Mutating a Small Protein Binder Against a Helix-Turn-Helix Domain

The target was an HTH (helix-turn-helix) domain protein, and the site on it asked a binder to solve several chemical problems at once. One edge was a strand, Val9 to Phe13, whose backbone was open to pairing and whose side chains alternated between charged (Arg10, Glu12) and aromatic (Tyr11, Phe13). Beside it lay a greasy helical surface that included Ile18, Ala22 and Ala25. Around these were scattered charges, such as Glu15, Lys28 and Asp121, that could reward a matching partner or repel a mismatched one.

Target sequence: MGKSQGRPVRYEFTEENINVIAAIAAEKGIEAYKEEHRKEEAERQSRVQNNAKALLTNYRRFKDYIENAEYDMDTTSDDSLKDMLSLMQGYFKDSDLKVLSIEKGKAKTKMIMSHVDTMLDVYKKQCEIAADPEEMRRYRVIKGLYLDAEPKTAVDIAEEEHITERTVFRDVKAACKRLAILFFGIYGFRY

The starting binder was a 63-residue miniprotein. Its first helix lay over the greasy surface and its third strand paired with the target's edge strand.

Starting binder sequence: MDDEVLLLALQAISIYRTYRRVIGPNTSFKYPTKAYNLDGKLIDITVSYDAKKKKLYLDIYKD

Modelled complex:
């Protein structure tokens, strides 16, 4: 009698609960990442956080680059999409930031920015769930500075949120600590 | 849901969002791949989406 293998355990998710589940799962991943890296040198952690900030700083440029591409994803083949996703997964294992290399090839940039957008949506949802006004303010700061089509200055945001410019940049630093783990750490750490 | 499943679910959701962006929300897909669990062991998973049911599936294959 042969031994049965390869029978999967199946989990299902609906479009209504995907973002909540992703936010909960990401929180556990961040906790695990921090525990595994609590003794890491401050310079290494700062480098990863700076890479997250560099990615945010270039966000609009990368989005404009891929949105203005006339590349037709005329690869009706699932194999082509599988190759793009494999590159995305391979890229997540690279702990050194390749921000400047993200502009190489529109396909690679599109894949990476899809991951970035996914993690930004996860971050937003985490902030919404946290029931902490300071967390939501941090998200609004990131959105205004880096994500919205019409950028706001740190002065604009400070006036809107009734905080100082120093607090705006402190919020950016705090957000980048979490976003660095979401962008680069969880998958690289867990692999 | 235990922590291992949650972390694999996050990866599945990331794949879903990538596919949705590339091929749109009304197209089904199936993506077999490998993922590391909490213990660092490489395991087989399949991420799939049924556009008619609007359901994302994560299949975890035991070794």
């Amino acid at each position: 009698m042969g031994k049965s293998q390869g029978r999967p355990v199946r989990y299902e998710f609906t479009e209504e609960n995907i973002n909540v589940i992703a936010a909960i799962a990401a929180e556990k991943g961040i906790e695990a990442y921090k525990e595994e890296h609590r003794k890491e040198e401050a310079e290494r952690q700062s480098r990863v956080q700076n890479n997250a900030k560099a990615l945010l700083t270039n966000y609009r440029r990368f989005k404009d680059y891929i949105e203005n591409a006339e590349y037709d994803m005329d690869t009706t083949s699932d194999d082509s999409l599988k190759d793009m996703l494999s590159l995305m997964q391979g890229y997540f294992k690279d702990s050194d930031l390749k921000v400047l290399s993200i502009e190489k090839g529109k396909a690679k940039t599109k894949m990476i920015m899809s991951h970035v957008d996914t993690m930004l949506d996860v971050y937003k949802k985490q902030c919404e769930i946290a029931a902490d006004p300071e967390e939501m303010r941090r998200y609004r700061v990131i959105k205004g500075l880096y994500l919205d089509a019409e950028p706001k200055t740190a002065v604009d945001i400070a006036e809107e949120e009734h905080i100082t410019e120093r607090t705006v940049f402190r919020d950016v630093k705090a957000a980048c600590k979490r976003l660095a783990i979401l962008f680069f750490g969880i998958y690289g750490f867990r692999y | 849901m235990d922590d291992e499943v949650l972390l694999l679910a996050l990866q599945a959701i990331s794949i879903y969002r990538t596919y949705r962006r590339v091929i749109g929300p009304n197209t089904s897909f199936k993506y077999p791949t490998k993922a590391y669990n909490l213990d660092g062991k490489l395991i087989d998973i399949t991420v799939s989406y049924d556009a008619k049911k609007k359901k994302l599936y994560l299949d975890i294959y035991k070794d």

The structures and the binding outcomes described here were all computed; nothing was measured. Each trial introduced two mutations into the parent, meaning the best design so far, and a variant became the new parent only if it was predicted to bind better. Because mutations came in pairs, an outcome belongs to the pair unless another trial helps to separate them.

The first trial put valine in place of Leu6, on the first helix, and aspartate in place of Tyr57, on the third strand. Under this pair, predicted affinity for the target went down, and the parent was kept. In the parent, Leu6 lay against the target's Ala25 and Lys28, while Tyr57 covered Arg10 and Glu12. The mutated complex could not be placed confidently, so its new contacts can't be read. One likely factor is that aspartate brought a negative charge close to the target's Glu12.

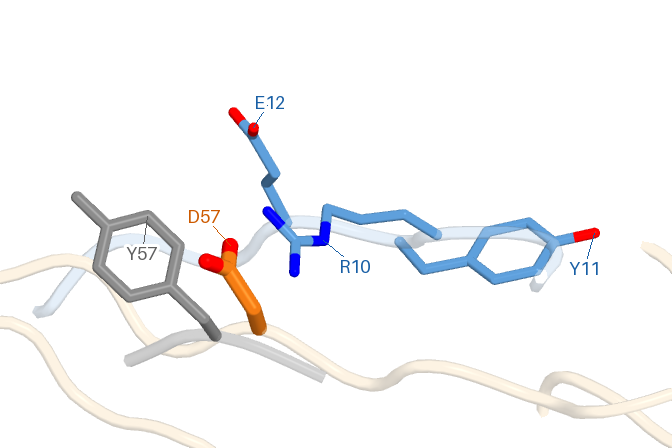
Aspartate in place of the binder's Tyr57 (orange, with the old side chain in gray), near the target's Arg10, Tyr11 and Glu12 (blue). These views use one predicted model apiece and draw its polar contacts as dashes; the text goes by what most predictions agree on, which may be fewer bonds.

The second trial put glutamate in place of Tyr31, on the first strand, and threonine in place of Leu38, in a loop. On this prediction, the pair would make binding weaker, so the parent stayed. Tyr31 had rested on the target's Lys82 and Leu85 and hydrogen-bonded to the backbone of Ser86; Leu38 had lain against Arg190. The model gave no reliable placement for the variant. The loss may reflect the smaller nonpolar surface of both replacements, though the two can't be separated.

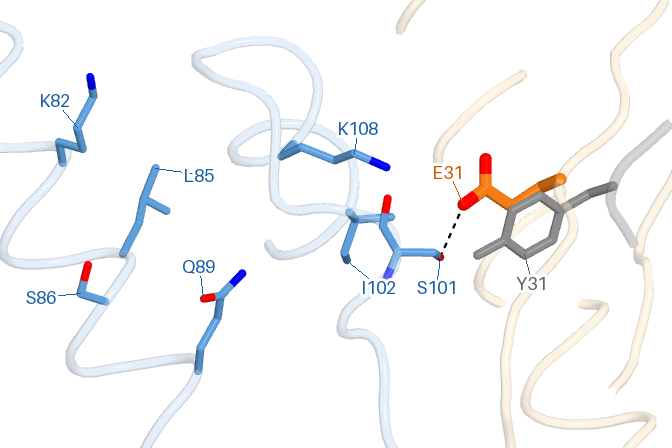
Glutamate in place of the binder's Tyr31, with the target's Lys82, Leu85, Ser86, Gln89, Ser101, Ile102 and Lys108.

The third trial put isoleucine in place of Gln11 and lysine in place of Tyr16, both on the first helix. In the predicted ranking, the pair underperformed the parent, which was carried forward unchanged. Gln11 had sat against the target's Tyr187. Tyr16 had done two jobs, hydrogen-bonding to Glu15 and covering Ile18. The variant's pose was too uncertain to show what replaced them. Lysine could in principle still pair with Glu15, so losing the aromatic ring over Ile18 is a plausible part of the cost.

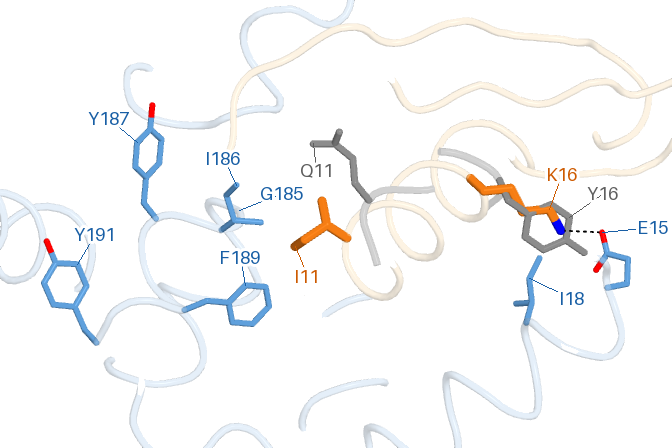
Isoleucine in place of the binder's Gln11 and lysine in place of Tyr16, with the target's Glu15, Ile18, Gly185, Ile186, Tyr187, Phe189 and Tyr191.

The fourth trial put serine in place of Leu7, on the first helix, and leucine in place of Tyr31. With these introduced, the predicted verdict for binding was impairment, and the parent again stood. Leu7 had lain against the target's Gly29, and Tyr31 had made the contacts with Lys82, Leu85 and Ser86 described above. No dependable pose came out for the variant. Leucine kept position 31 nonpolar but could not make the tyrosine's side-chain hydrogen bond, which may have contributed.

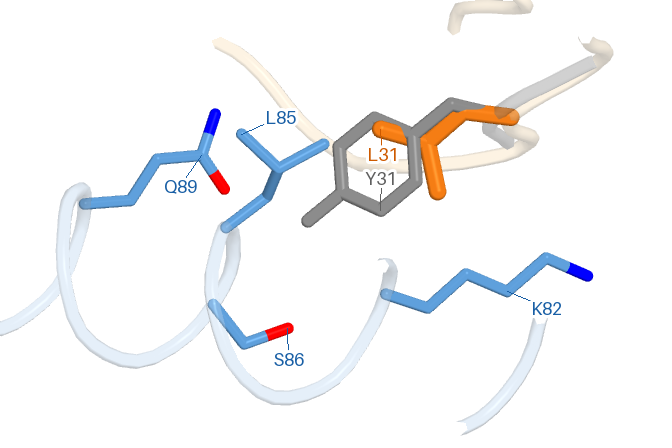
Leucine in place of the binder's Tyr31, laid onto the parent's pose, with the target's Lys82, Leu85, Ser86 and Gln89.

The fifth trial put glutamate in place of Pro32, on the first strand, and arginine in place of Tyr36, in a loop. Under this pair, predicted affinity for the target went up, and the variant became the new parent. Pro32 had only grazed the target's Lys82, and Glu32 found no lasting partner. Tyr36 had rested on Arg190 and Tyr191; Arg36 stayed against Arg190 and hydrogen-bonded to its backbone. Elsewhere, Leu6 reached Ile24, Gln11 hydrogen-bonded to Arg190, and Arg21 lay against Asp117. The new polar contacts may have helped, but they don't show which mutation mattered.

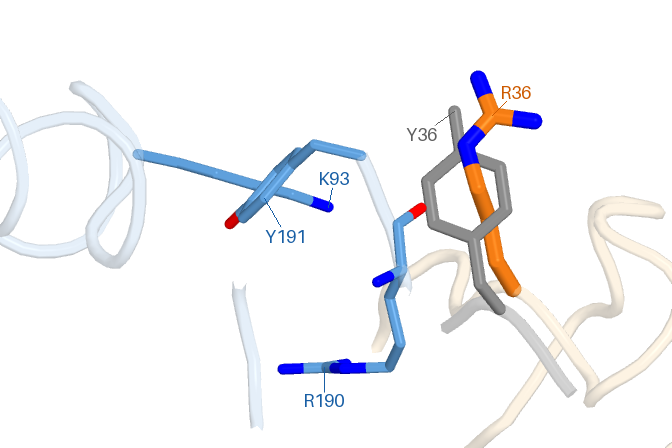
Arginine in place of the binder's Tyr36, with the target's Lys93, Arg190 and Tyr191.

The sixth trial put isoleucine in place of Ser14, on the first helix, and glutamate in place of Tyr31. On this prediction, the pair would make binding much stronger, and it became the new parent. Ser14 had made only slight contact with the target's His115, Thr118 and Tyr187, whereas Ile14 settled against Leu97, Met119 and Tyr187. Tyr31, which in this parent hydrogen-bonded to Asp96, gave way to a glutamate resting on Val99. Arg36 now formed a salt bridge with Asp96, and Val22 met Ile102, while Gln11 lost its bond to Arg190 and Leu38 its contact with Phe189. A larger nonpolar side chain at position 14 probably suited its surroundings better than serine. Glutamate at 31 had been part of a losing pair earlier, so its own effect remains open.

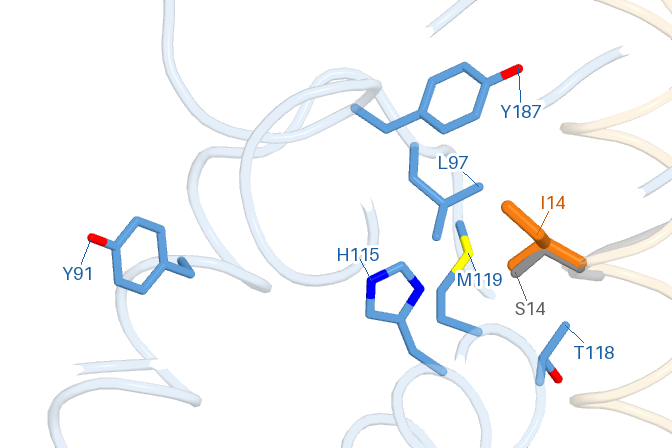
Isoleucine in place of the binder's Ser14, with the target's Tyr91, Leu97, His115, Thr118, Met119 and Tyr187.

The seventh trial put tyrosine in place of Leu10, at the center of the first helix's contact face, and aspartate in place of Tyr57. In the predicted ranking, the pair fell far below the parent, which was retained. Leu10 had been surrounded by the target's Ala22, Ala25, Ala26 and Ile186, and Tyr57 still covered Arg10 and Glu12. The variant had no trustworthy pose. A bulkier, partly polar tyrosine may have been hard to fit among those nonpolar residues, but the aspartate could also have contributed.

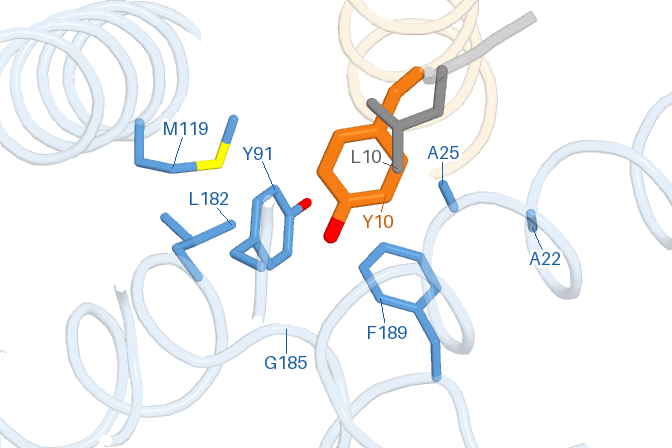
Tyrosine in place of the binder's Leu10, with the target's Ala22, Ala25, Tyr91, Met119, Leu182, Gly185 and Phe189.

The eighth trial again put tyrosine in place of Leu10, this time with phenylalanine in place of Leu58, on the third strand. With these introduced, the predicted verdict for binding was severe impairment, and the parent was kept. Leu58 had paired with the target's Tyr11, backbone to backbone, and Leu10 had the same nonpolar neighbors as before. Once more the pose was unreliable. The same tyrosine had now appeared in two heavy predicted losses with different partners, which makes its size or polarity a reasonable suspect.

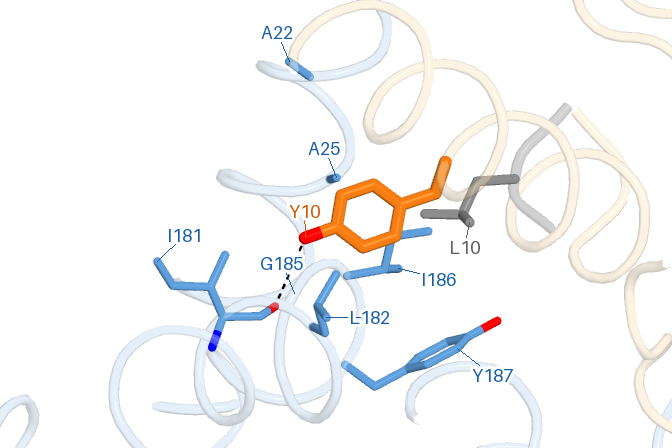
Tyrosine in place of the binder's Leu10, with the target's Ala22, Ala25, Ile181, Leu182, Gly185, Ile186 and Tyr187.

The ninth trial put phenylalanine in place of Leu7 and glutamate in place of Leu56, on the third strand. Under this pair, predicted affinity for the target went down, and the parent remained. Phe7 gained contact with the target's Gly29 and Phe189, where Leu7 had made only light contact with Ala25 and Gly29. Glu56 kept the backbone pairing with Phe13 and still lay against it, but its charge now sat close to Glu15. That repulsion is a likely cost. Thr18 also lost a backbone hydrogen bond to Ser114.

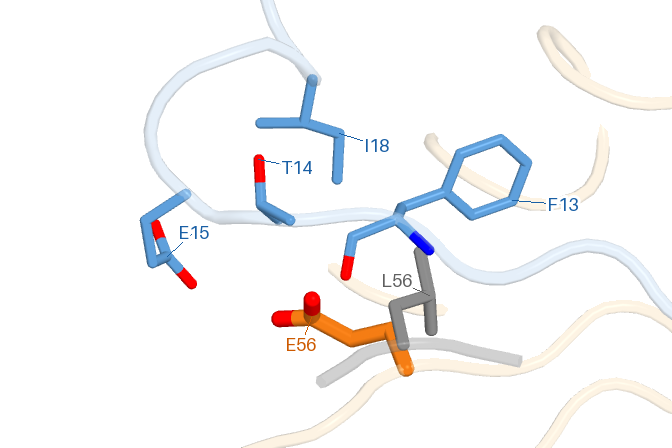
Glutamate in place of the binder's Leu56, with the target's Phe13, Thr14, Glu15 and Ile18.

The tenth trial put isoleucine in place of Leu6 and isoleucine in place of Tyr57. On this prediction, the pair would make binding much weaker, so the parent was unchanged. Ile6 kept the target's Ile24 and Ala25 and added Lys28, so position 6 showed no obvious damage. Ile57 kept Arg10 but lost Glu12. Farther away, Arg36 lost its salt bridge with Asp96 and Ile14 its contact with Leu97. Replacing the broad aromatic side chain at 57 may have hurt, though the distant losses have no clear cause.

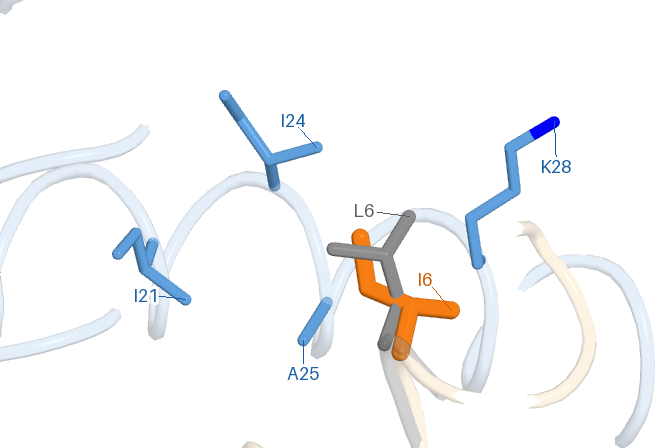
Isoleucine in place of the binder's Leu6, with the target's Ile21, Ile24, Ala25 and Lys28.

The eleventh trial put leucine in place of Val5, in the loop before the first helix, and aspartate in place of Tyr57. In the predicted ranking, the pair fell far short of the parent, which was carried forward. Leu5 still rested on the target's Tyr11, as Val5 had. Asp57 formed a salt bridge with Arg10 but also placed its negative charge near Glu12. The new attraction evidently did not rescue the prediction; repulsion from Glu12 and the missing aromatic ring are plausible reasons.

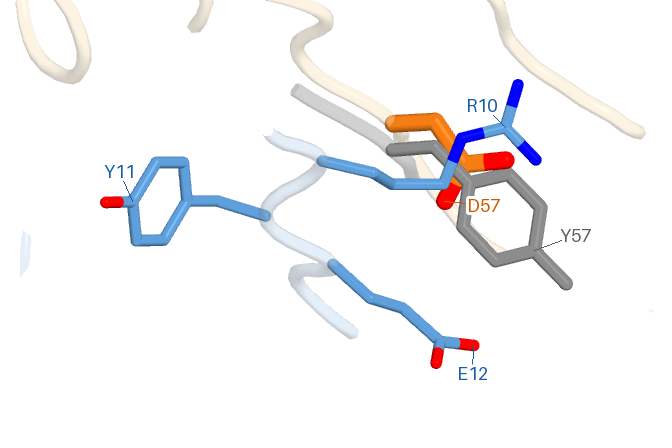
Aspartate in place of the binder's Tyr57, with the target's Arg10, Tyr11 and Glu12.

The twelfth trial put glutamine in place of Ile13, on the first helix, and methionine in place of Ile45, on the second strand. With these introduced, the predicted verdict for binding was impairment, and the parent held its place. Ile13 had been set among the target's Ile18, Ile21 and Ala22. Gln13 kept Ile18, touched Thr118 and hydrogen-bonded to Asn19, but lost the other two. Position 45 had no lasting target contact before or after. A polar side chain in a largely nonpolar spot is the likelier problem.

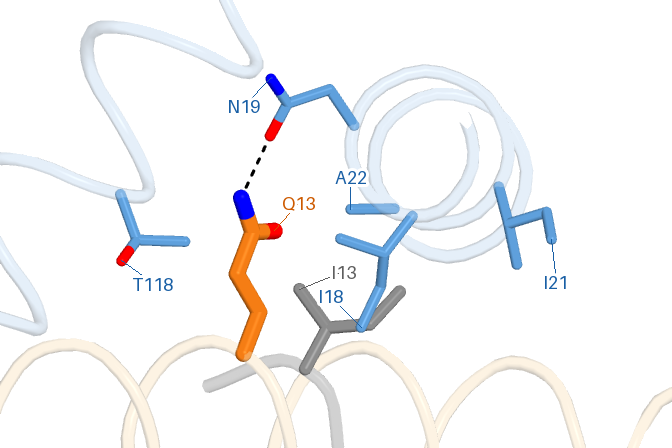
Glutamine in place of the binder's Ile13, with the target's Ile18, Asn19, Ile21, Ala22 and Thr118.

The thirteenth trial put glutamate in place of Ile14 and proline in place of Glu32, the latter restoring the starting residue. Under this pair, predicted affinity for the target dropped sharply, and the parent stayed. Ile14 had rested on the target's Leu97, Met119 and Tyr187, while Glu32 had no steady contact to lose. The variant could not be placed with confidence. A charged side chain beside Leu97 and Met119 is a likely source of the loss, although the proline was not tested separately.

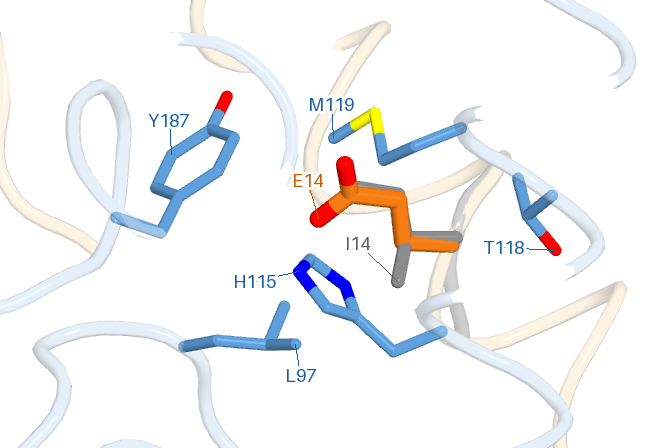
Glutamate in place of the binder's Ile14, laid onto the parent's pose, with the target's Leu97, His115, Thr118, Met119 and Tyr187.

The fourteenth trial put glutamine in place of Arg36 and phenylalanine in place of Leu58. On this prediction, the pair would make binding no different, and the parent was kept. Gln36 gave up the salt bridge with the target's Asp96, but also the nearness to the like-charged Arg190, and it moved against Tyr187. Phe58 kept the backbone pairing with Tyr11 and added contact with Tyr11 and Phe13. Gains and losses may have offset each other.

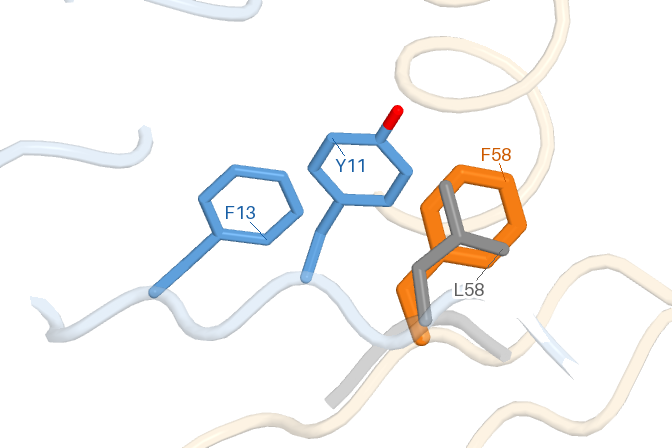
Phenylalanine in place of the binder's Leu58, with the target's Tyr11 and Phe13.

The fifteenth trial put valine in place of Leu6 and lysine in place of Arg17, both on the first helix. In the predicted ranking, the pair outperformed the parent and replaced it. Val6 rested on the target's Ala25 and Lys28, giving up Ile24. Lys17 kept its hydrogen bond to Asn19 and its contact with Thr118, but lost Arg17's salt bridge with Glu15 and backbone hydrogen bond to Ser114. Leu7 gained Ile186. These contacts do not explain the improvement, since more were lost than gained.

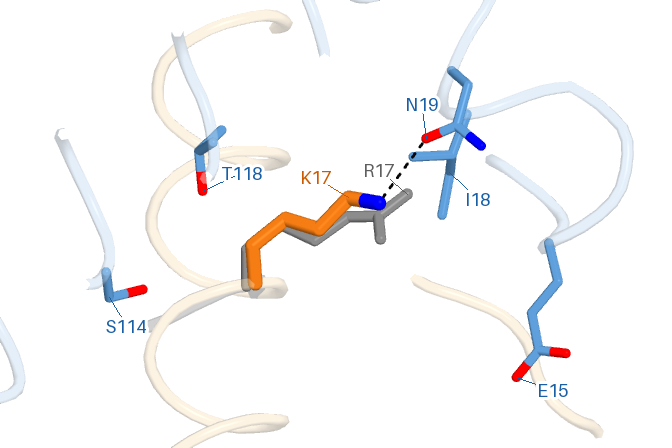
Lysine in place of the binder's Arg17, with the target's Glu15, Ile18, Asn19, Ser114 and Thr118.

That was the last trial, and its variant was the best design overall, predicted to bind far better than the starting one. It carried six mutations: valine at 6, isoleucine at 14, lysine at 17, glutamate at 31 and 32, and arginine at 36.

Final binder sequence: MDDEVVLLALQAIIIYKTYRRVIGPNTSFKEETKARNLDGKLIDITVSYDAKKKKLYLDIYKD

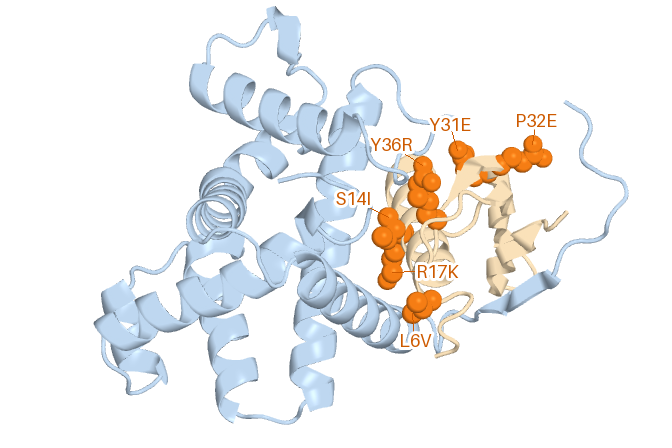
The whole final complex, with the target in pale blue, the binder in pale orange, and the side chains that differ from the start as orange spheres.

What the predictions favor is a binder with two working surfaces. On the first helix, positions 10, 13 and 14 want nonpolar side chains of moderate size, facing the target's Ala22 and Ala25, Ile18 and Ile21, and Leu97 and Met119 respectively. Tyrosine at 10, glutamine at 13 and glutamate at 14 all appeared in losing pairs. Position 6 accepted valine in the best design, although valine and isoleucine there had also been in losing pairs with changes at 57. Tyr16 and Arg20 both engage Glu15, and lysine serves at 17.

On the third strand, residues 56, 58 and 60 pair with the target's edge strand through their backbones. Leucine suits 56, where glutamate came near Glu15; position 58 seems to tolerate phenylalanine. Tyrosine looks valuable at 57, because every pair that replaced it was predicted to lose, though it was never changed alone. At 36, arginine can reach Asp96, but a pair with glutamine there was predicted to do equally well.

The predictions therefore advise against putting charge or extra polarity into the greasy helical contacts, and against negative charge near Glu12 or Glu15. They also caution that a new salt bridge or hydrogen bond does not guarantee a better prediction.